Interviewer: What is the target, and where does the binder sit?

Designer: The target is a protein annotated as Pathogenicity locus, possibly a single domain of it. A 93-residue minibinder is modelled against a site of helices and loops that mixes charged and hydrophobic side chains.

Interviewer: The target sequence is: MPENGGIKSAATTPARIMNSTTDELQTIPGVGKRTADDFRRIGIRRVQDLRNKDPEQLYARLCRRVGKPVDRCMLYVFRCAVYYATRKKPDPEKLKWWNWKDR

The starting binder is: SFEDLSPEEQVEVIFDEYFPDLSPEARELKEEILALIEELKREGLPEEELEELKEMAGFLRYDMGGDEDEKEVYPEEIKEILREKLREIRRRQ

Modelled complex:
Amino acid sequence: MPENGGIKSAATTPARIMNSTTDELQTIPGVGKRTADDFRRIGIRRVQDLRNKDPEQLYARLCRRVGKPVDRCMLYVFRCAVYYATRKKPDPEKLKWWNWKDR
Amino acid sequence: SFEDLSPEEQVEVIFDEYFPDLSPEARELKEEILALIEELKREGLPEEELEELKEMAGFLRYDMGGDEDEKEVYPEEIKEILREKLREIRRRQ
């Protein structure tokens, strides 16, 4: 990875790698400050906590904590996040959270 | 509310929040995004798919919440999402 840029294909895969990164969760594609906080609300504190998790169940848990249905894009991000946390050599196209939408 | 706005109005809100001074770079990015929206409409983007794109824009706005540390990343993700949709709709033809 270039030391001053994002991932080399960042024009097409805008995974954020930010040097304000005391927050491990924000290294996950599509996870900004608010989504990282949402992960913590449902017990996800480390990237490894996502391994073997069911993103549908994580999303349902967040909706219960919030008390109403959360924007469905959060589910797409959760699907991408579980994939990211599980794969040693992830497919760059699958790191684009919008590719995890319902078909 | 934001989700009731047209796609063009949503772009205005986003750029007003993240780039109030509208640097030359931000203006160019905004214009690229607006041009992609116009091209998608010209290609006949179905209303359901337009609503999906608006939902994604709303999510990105929520997730970044005007956070100064995230301001360059959000518009680039919007642009990439629109480019991919344009390629997809053109493949249908």

What kind of evidence are we discussing?

Designer: Every structure and outcome here is a computed prediction, with no laboratory measurement behind it.

Interviewer: Tell me if the binder swap Asp63Gln compromises binding.

Designer: Yes, predicted binding is severely compromised. In the starting design, Asp63 on helix 3 forms a salt bridge with target Arg16 and hydrogen bonds with target Gly32, Arg34 and Thr35. Glutamine lacks the charge, which may unsettle that network in this background, and the binder has no reliable placement.

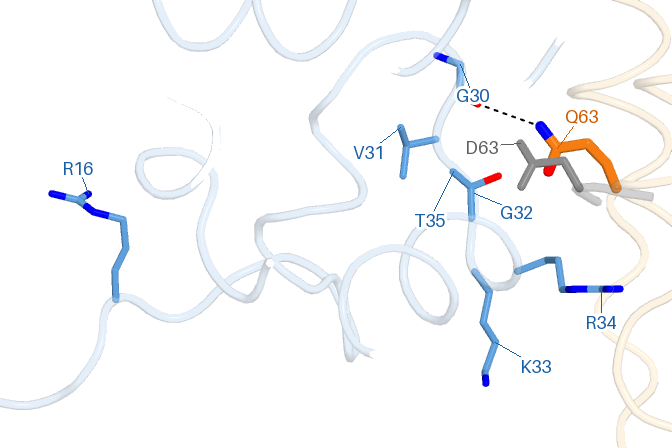
Asp63Gln near target Arg16, Gly32 and Thr35, with the old side chain gray, the new one orange and target residues blue. Each close-up shows one of several predicted models, with close polar atoms joined by dashes; a bond that most other predictions lack is treated as absent in the text.

Interviewer: Is combining Phe59Leu, Ile81Arg and Glu84Asp favourable or unfavourable?

Designer: Strongly unfavourable in the prediction, with no convincing docking. Binder Phe59 normally nestles against target Cys73, Met74, Val77 and Trp97. On helix 4, Ile81 rests on target Trp98, while Glu84 bonds to target Lys96 and Trp98. Losing a ring or putting charge into a hydrophobic contact could hurt, but the swaps can't be separated.

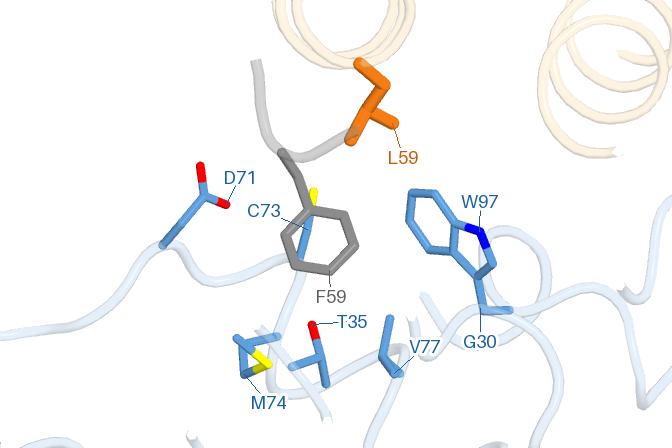
Phe59Leu laid onto the earlier pose, near target Cys73, Met74, Val77 and Trp97.

Interviewer: Judge the Asp63Leu design: does binding drop?

Designer: Yes, predicted binding drops steeply, and the binder's position becomes uncertain. Leucine's side chain can neither pair with target Arg16 nor hydrogen-bond to target Thr35, so it probably suits this polar spot poorly.

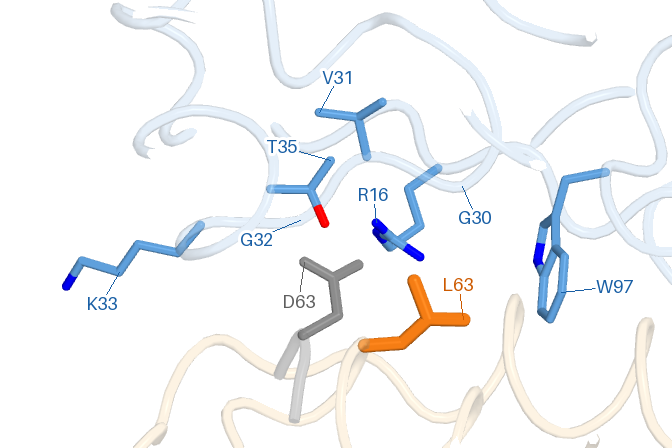
Asp63Leu laid onto the earlier pose, near target Arg16, Gly32 and Thr35.

Interviewer: Do Phe59Ala, Glu76Ser and Glu77Gln together compromise binding?

Designer: Yes, badly, and the model settles on no clear arrangement. Alanine removes the ring from the target's hydrophobic patch. On helix 4, Glu77Gln removes a charge paired with target Arg16, whereas binder Glu76 has no consistent contact to lose. The ring and the charge are both plausible causes.

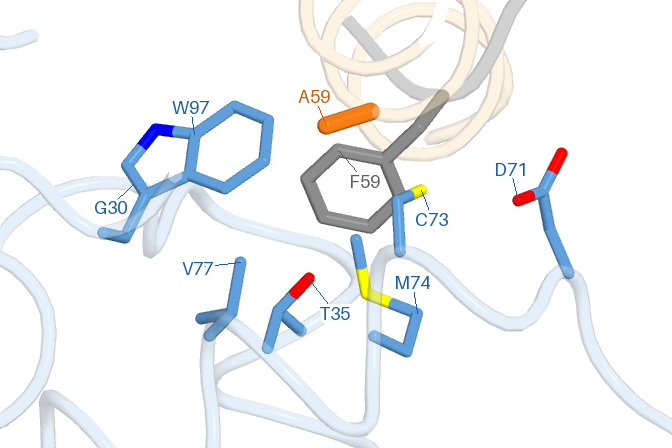
Phe59Ala with target Cys73, Met74, Val77 and Trp97.

Interviewer: State whether Glu52Pro is favourable or unfavourable.

Designer: Highly unfavourable, as computed, leaving no dependable complex. Binder Glu52 forms a salt bridge with target Lys101. Proline can't do that, and with no backbone amide hydrogen it may also distort helix 3.

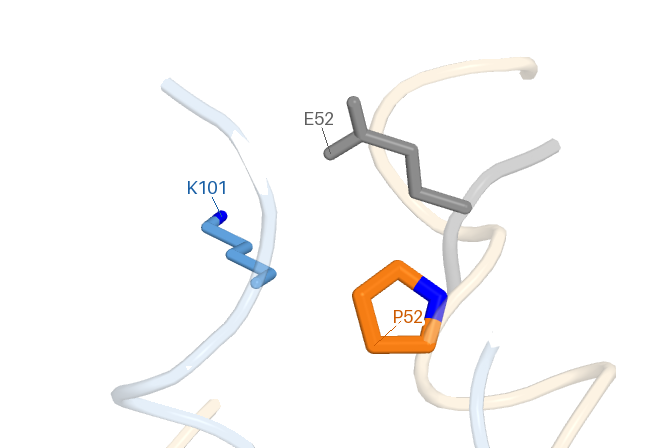
Glu52Pro laid onto the earlier pose, beside target Lys101.

Interviewer: Judge Asp63Glu with Asp69Met and Glu84Lys: does binding drop?

Designer: Yes, it is predicted to fall sharply, with the docking unresolved. Glutamate lengthens the acid that reaches target Arg16 and Thr35, while lysine puts a positive charge opposite target Lys96. Binder loop residue Asp69 only grazes target Met18, so it seems a less likely cause, though no swap is isolated.

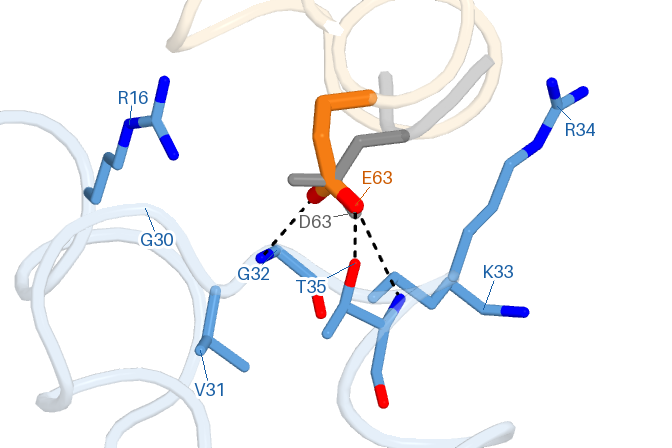
Asp63Glu with target Arg16, Gly32, Arg34 and Thr35.

Interviewer: Tell me if Glu55Tyr, Leu60Ala and Glu80Met compromise binding.

Designer: Yes, modelled binding is far worse, with no trustworthy placement, so the start remains the best design so far. Tyrosine removes a negative charge near target Asp71, but alanine trims a side chain lying against target Trp97, and methionine gives up a salt bridge to target Lys96. The losses may outweigh any relief.

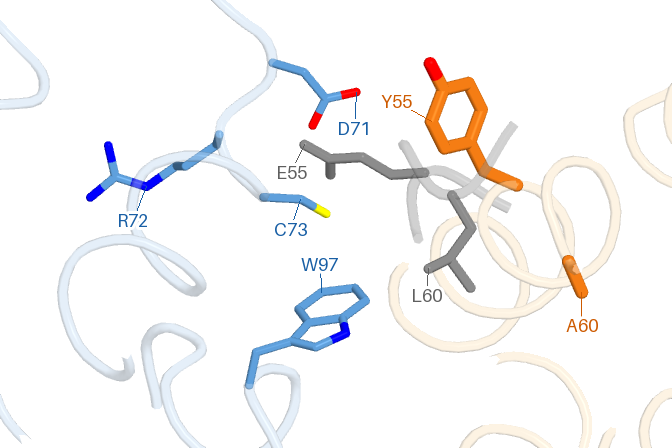
Glu55Tyr and Leu60Ala laid onto the earlier pose, near target Asp71 and Trp97.

Interviewer: Is the design with Glu55Arg, Asp63Gln and Glu84Asp favourable or unfavourable?

Designer: Favourable by prediction, and all three swaps carry forward in the best design so far. Arg55 on helix 3 turns a like-charge encounter with target Asp71 into a salt bridge. Binder Gln63 loses the pairing with target Arg16 but hydrogen-bonds to target Thr35 and the Gly30 backbone. Binder Asp84 keeps the partners glutamate has.

The binder also shifts, separating its Met56 from target Cys73 and its Glu70 from target Arg16. Since Asp63Gln alone does so poorly, its effect appears to depend on the accompanying swaps.

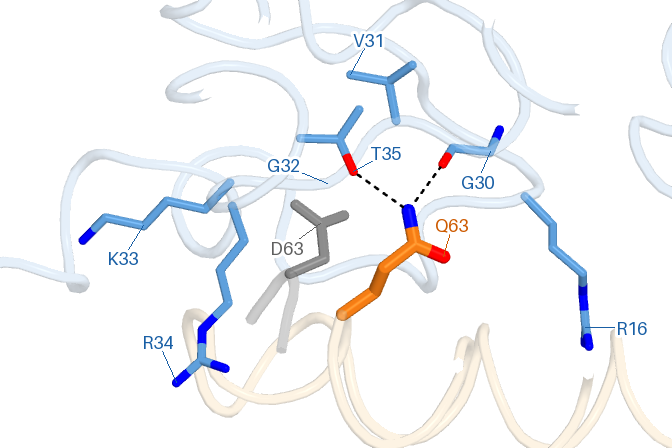
Asp63Gln with target Arg16, Gly30 and Thr35.

Interviewer: Judge Met56Glu on that background: does binding drop?

Designer: No, predicted binding holds about steady, and the swap isn't kept. Met56 on helix 3 lies against target Trp97, Trp98 and Lys101. Glutamate still touches that Trp97 and forms a salt bridge with the lysine, perhaps offsetting the lost packing.

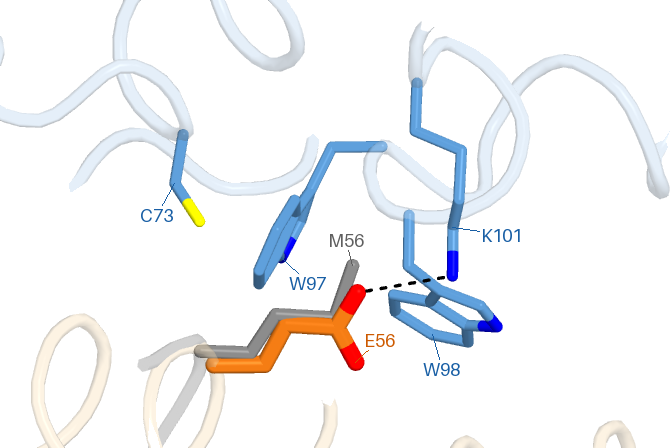
Met56Glu with target Trp97, Trp98 and Lys101.

Interviewer: Does Phe59Val compromise binding?

Designer: Yes, heavily, and the prediction no longer places the binder with confidence. The ring on helix 3 spans target Asp71, Cys73, Met74, Val77 and Trp97. Valine is hydrophobic too, but probably too short to cover that surface, and its branching is less suited to a helix.

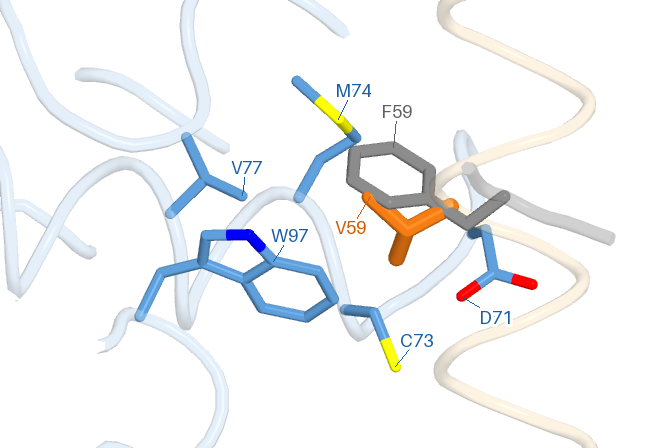
Phe59Val with target Cys73, Met74, Val77 and Trp97.

Interviewer: State whether Arg55Leu is favourable or unfavourable.

Designer: Very unfavourable for computed binding. The salt bridge to target Asp71 gives way to a glancing touch, and the binder moves. Leucine carries no repelling charge, so this suggests that arginine contributes a real attraction beyond simply replacing an acid.

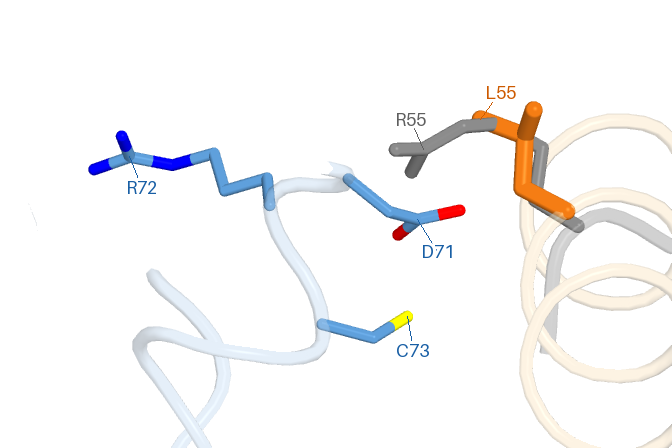
Arg55Leu with target Asp71, Arg72 and Cys73.

Interviewer: Judge Asp84Leu: does binding drop?

Designer: Yes, a large drop is predicted. Asp84 on helix 4 makes a salt bridge with target Lys96 and a hydrogen bond with target Trp98. Leucine merely brushes target Trp98 and Asn99 as the binder shifts. Those polar bonds seem worth having, even with the target's acidic Glu93 nearby.

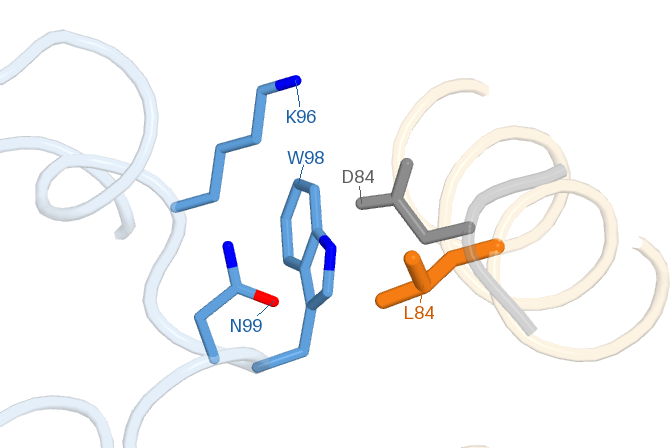
Asp84Leu with target Lys96, Trp98 and Asn99.

Interviewer: Tell me if Asp84Glu compromises binding.

Designer: Yes, expected binding is much weaker. Glutamate keeps the same bonds to target Lys96 and Trp98, and binder Arg87 is no longer close to that like-charged lysine, so the contacts don't explain the result. Because this restores the starting residue, it does indicate that the shorter acid matters in this background.

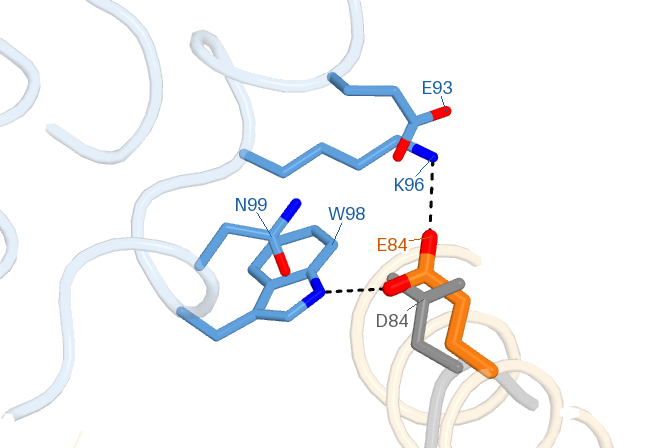
Asp84Glu with target Glu93, Lys96 and Trp98.

Interviewer: Is Asp84Arg favourable or unfavourable?

Designer: Unfavourable by a wide margin in the model, so aspartate stays. The binder repositions, and arginine leans on and hydrogen-bonds to target Asn99, abandoning target Lys96 and Trp98. A long, positive side chain is presumably a poor match for that lysine.

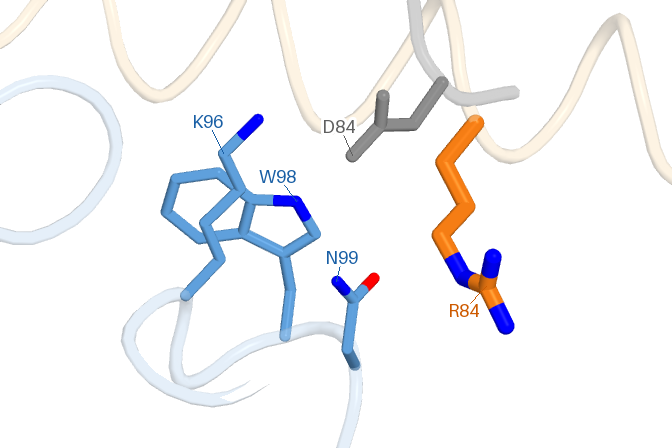
Asp84Arg with target Lys96, Trp98 and Asn99.

Interviewer: Judge the Glu70Tyr design: does binding drop?

Designer: No, predicted binding climbs, and Tyr70 joins the best design so far. In this binder loop, glutamate skims target Gln26, Gly32 and Lys33, and tyrosine skims only Gln26. The benefit may be indirect: the binder shifts, its Met56 regains target Cys73, and its Asp67 hydrogen-bonds to the backbone of target Lys33.

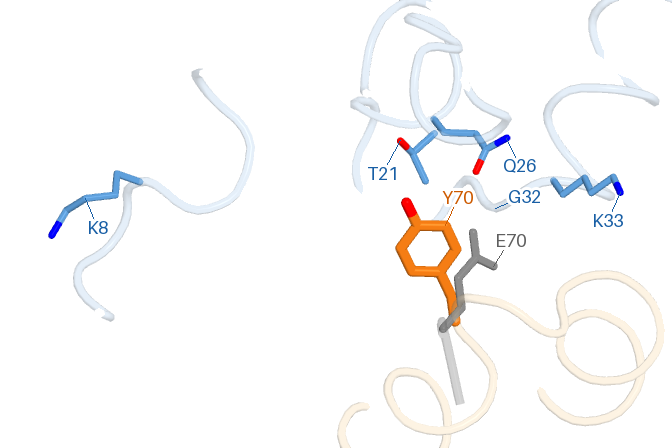
Glu70Tyr with target Gln26, Gly32 and Lys33.

Interviewer: Tell me if Gly66Tyr compromises binding.

Designer: No, modelled binding is intact but about the same, so glycine stays. At the end of helix 3, Gly66 hardly reaches target Lys33 and Arg34, whereas tyrosine rests against both and hydrogen-bonds to target Asp37. However, the pose changes. Binder Tyr62 trades its backbone hydrogen bond with target Arg34 for another to the same residue, and binder Gln63 loses its bond to target Gly30. The gains and losses may cancel.

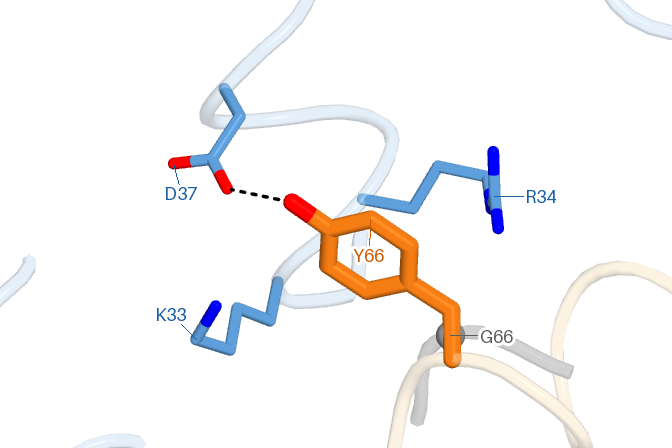
Gly66Tyr with target Lys33, Arg34 and Asp37.

Interviewer: State whether Ala57Ile is favourable or unfavourable.

Designer: Favourable in the prediction, and it is kept. Neither residue at this helix 3 position touches the target consistently, and binder Gln63 loses its hydrogen bond to the backbone of target Gly30, so the contacts offer no explanation. Isoleucine might improve packing within the binder, but that is conjecture.

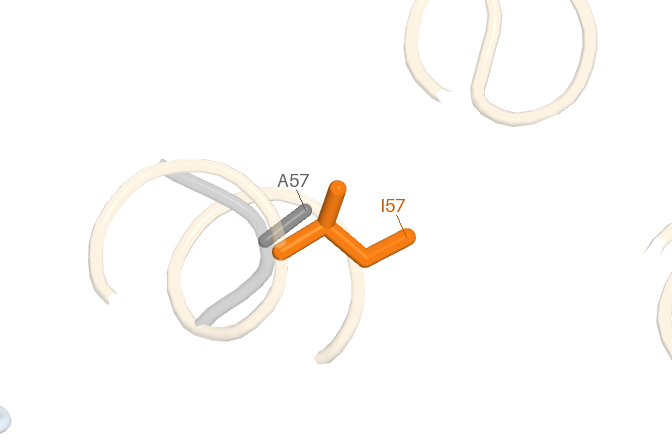
Ala57Ile, with no target residue close enough to be drawn.

Interviewer: Which design is best overall?

Designer: The one carrying Glu55Arg, Ala57Ile, Asp63Gln, Glu70Tyr and Glu84Asp. It is predicted to bind far better than the start, with a confidently modelled interface.

Its sequence is: SFEDLSPEEQVEVIFDEYFPDLSPEARELKEEILALIEELKREGLPEEELEELKRMIGFLRYQMGGDEDYKEVYPEEIKEILRDKLREIRRRQ

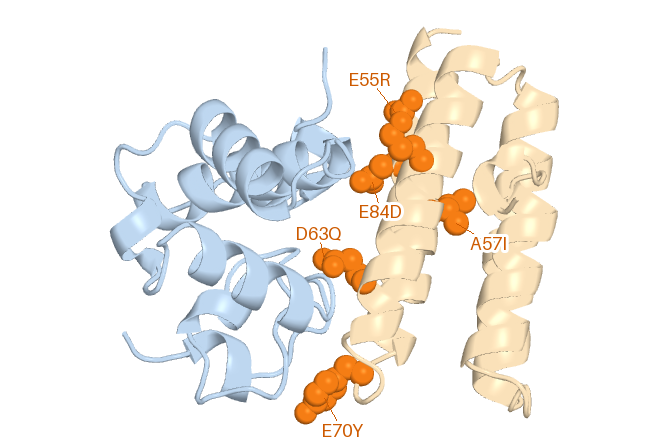
The whole final complex, with the target pale blue, the binder pale orange and side chains that differ from the start as orange spheres.

Interviewer: So what does this target want from a binder?

Designer: The predictions favour a hydrophobic centre built from helices 3 and 4. Binder Phe59 covers the target patch around Cys73, Met74, Val77 and Trp97, while binder Met56, Leu60 and Ile81 gather around target Trp97 and Trp98. Position 56 also accepts glutamate.

Around that centre, they favour a short acid at binder position 84, facing target Lys96 and Trp98, and arginine at 55. That arginine pairs with target Asp71 when introduced, although in the final model it lies against target Cys73. Position 63 seems to need a hydrogen-bonding partner for target Thr35, with glutamine tolerated only alongside other swaps. Isoleucine at 57 is favoured without steady contact, and tyrosine at 70 ends up against target Met18 and Asn19.

The predictions argue against shrinking binder Phe59, placing proline at 52 or leucine at 55 or 63, and lengthening, neutralising or reversing the acid at 84.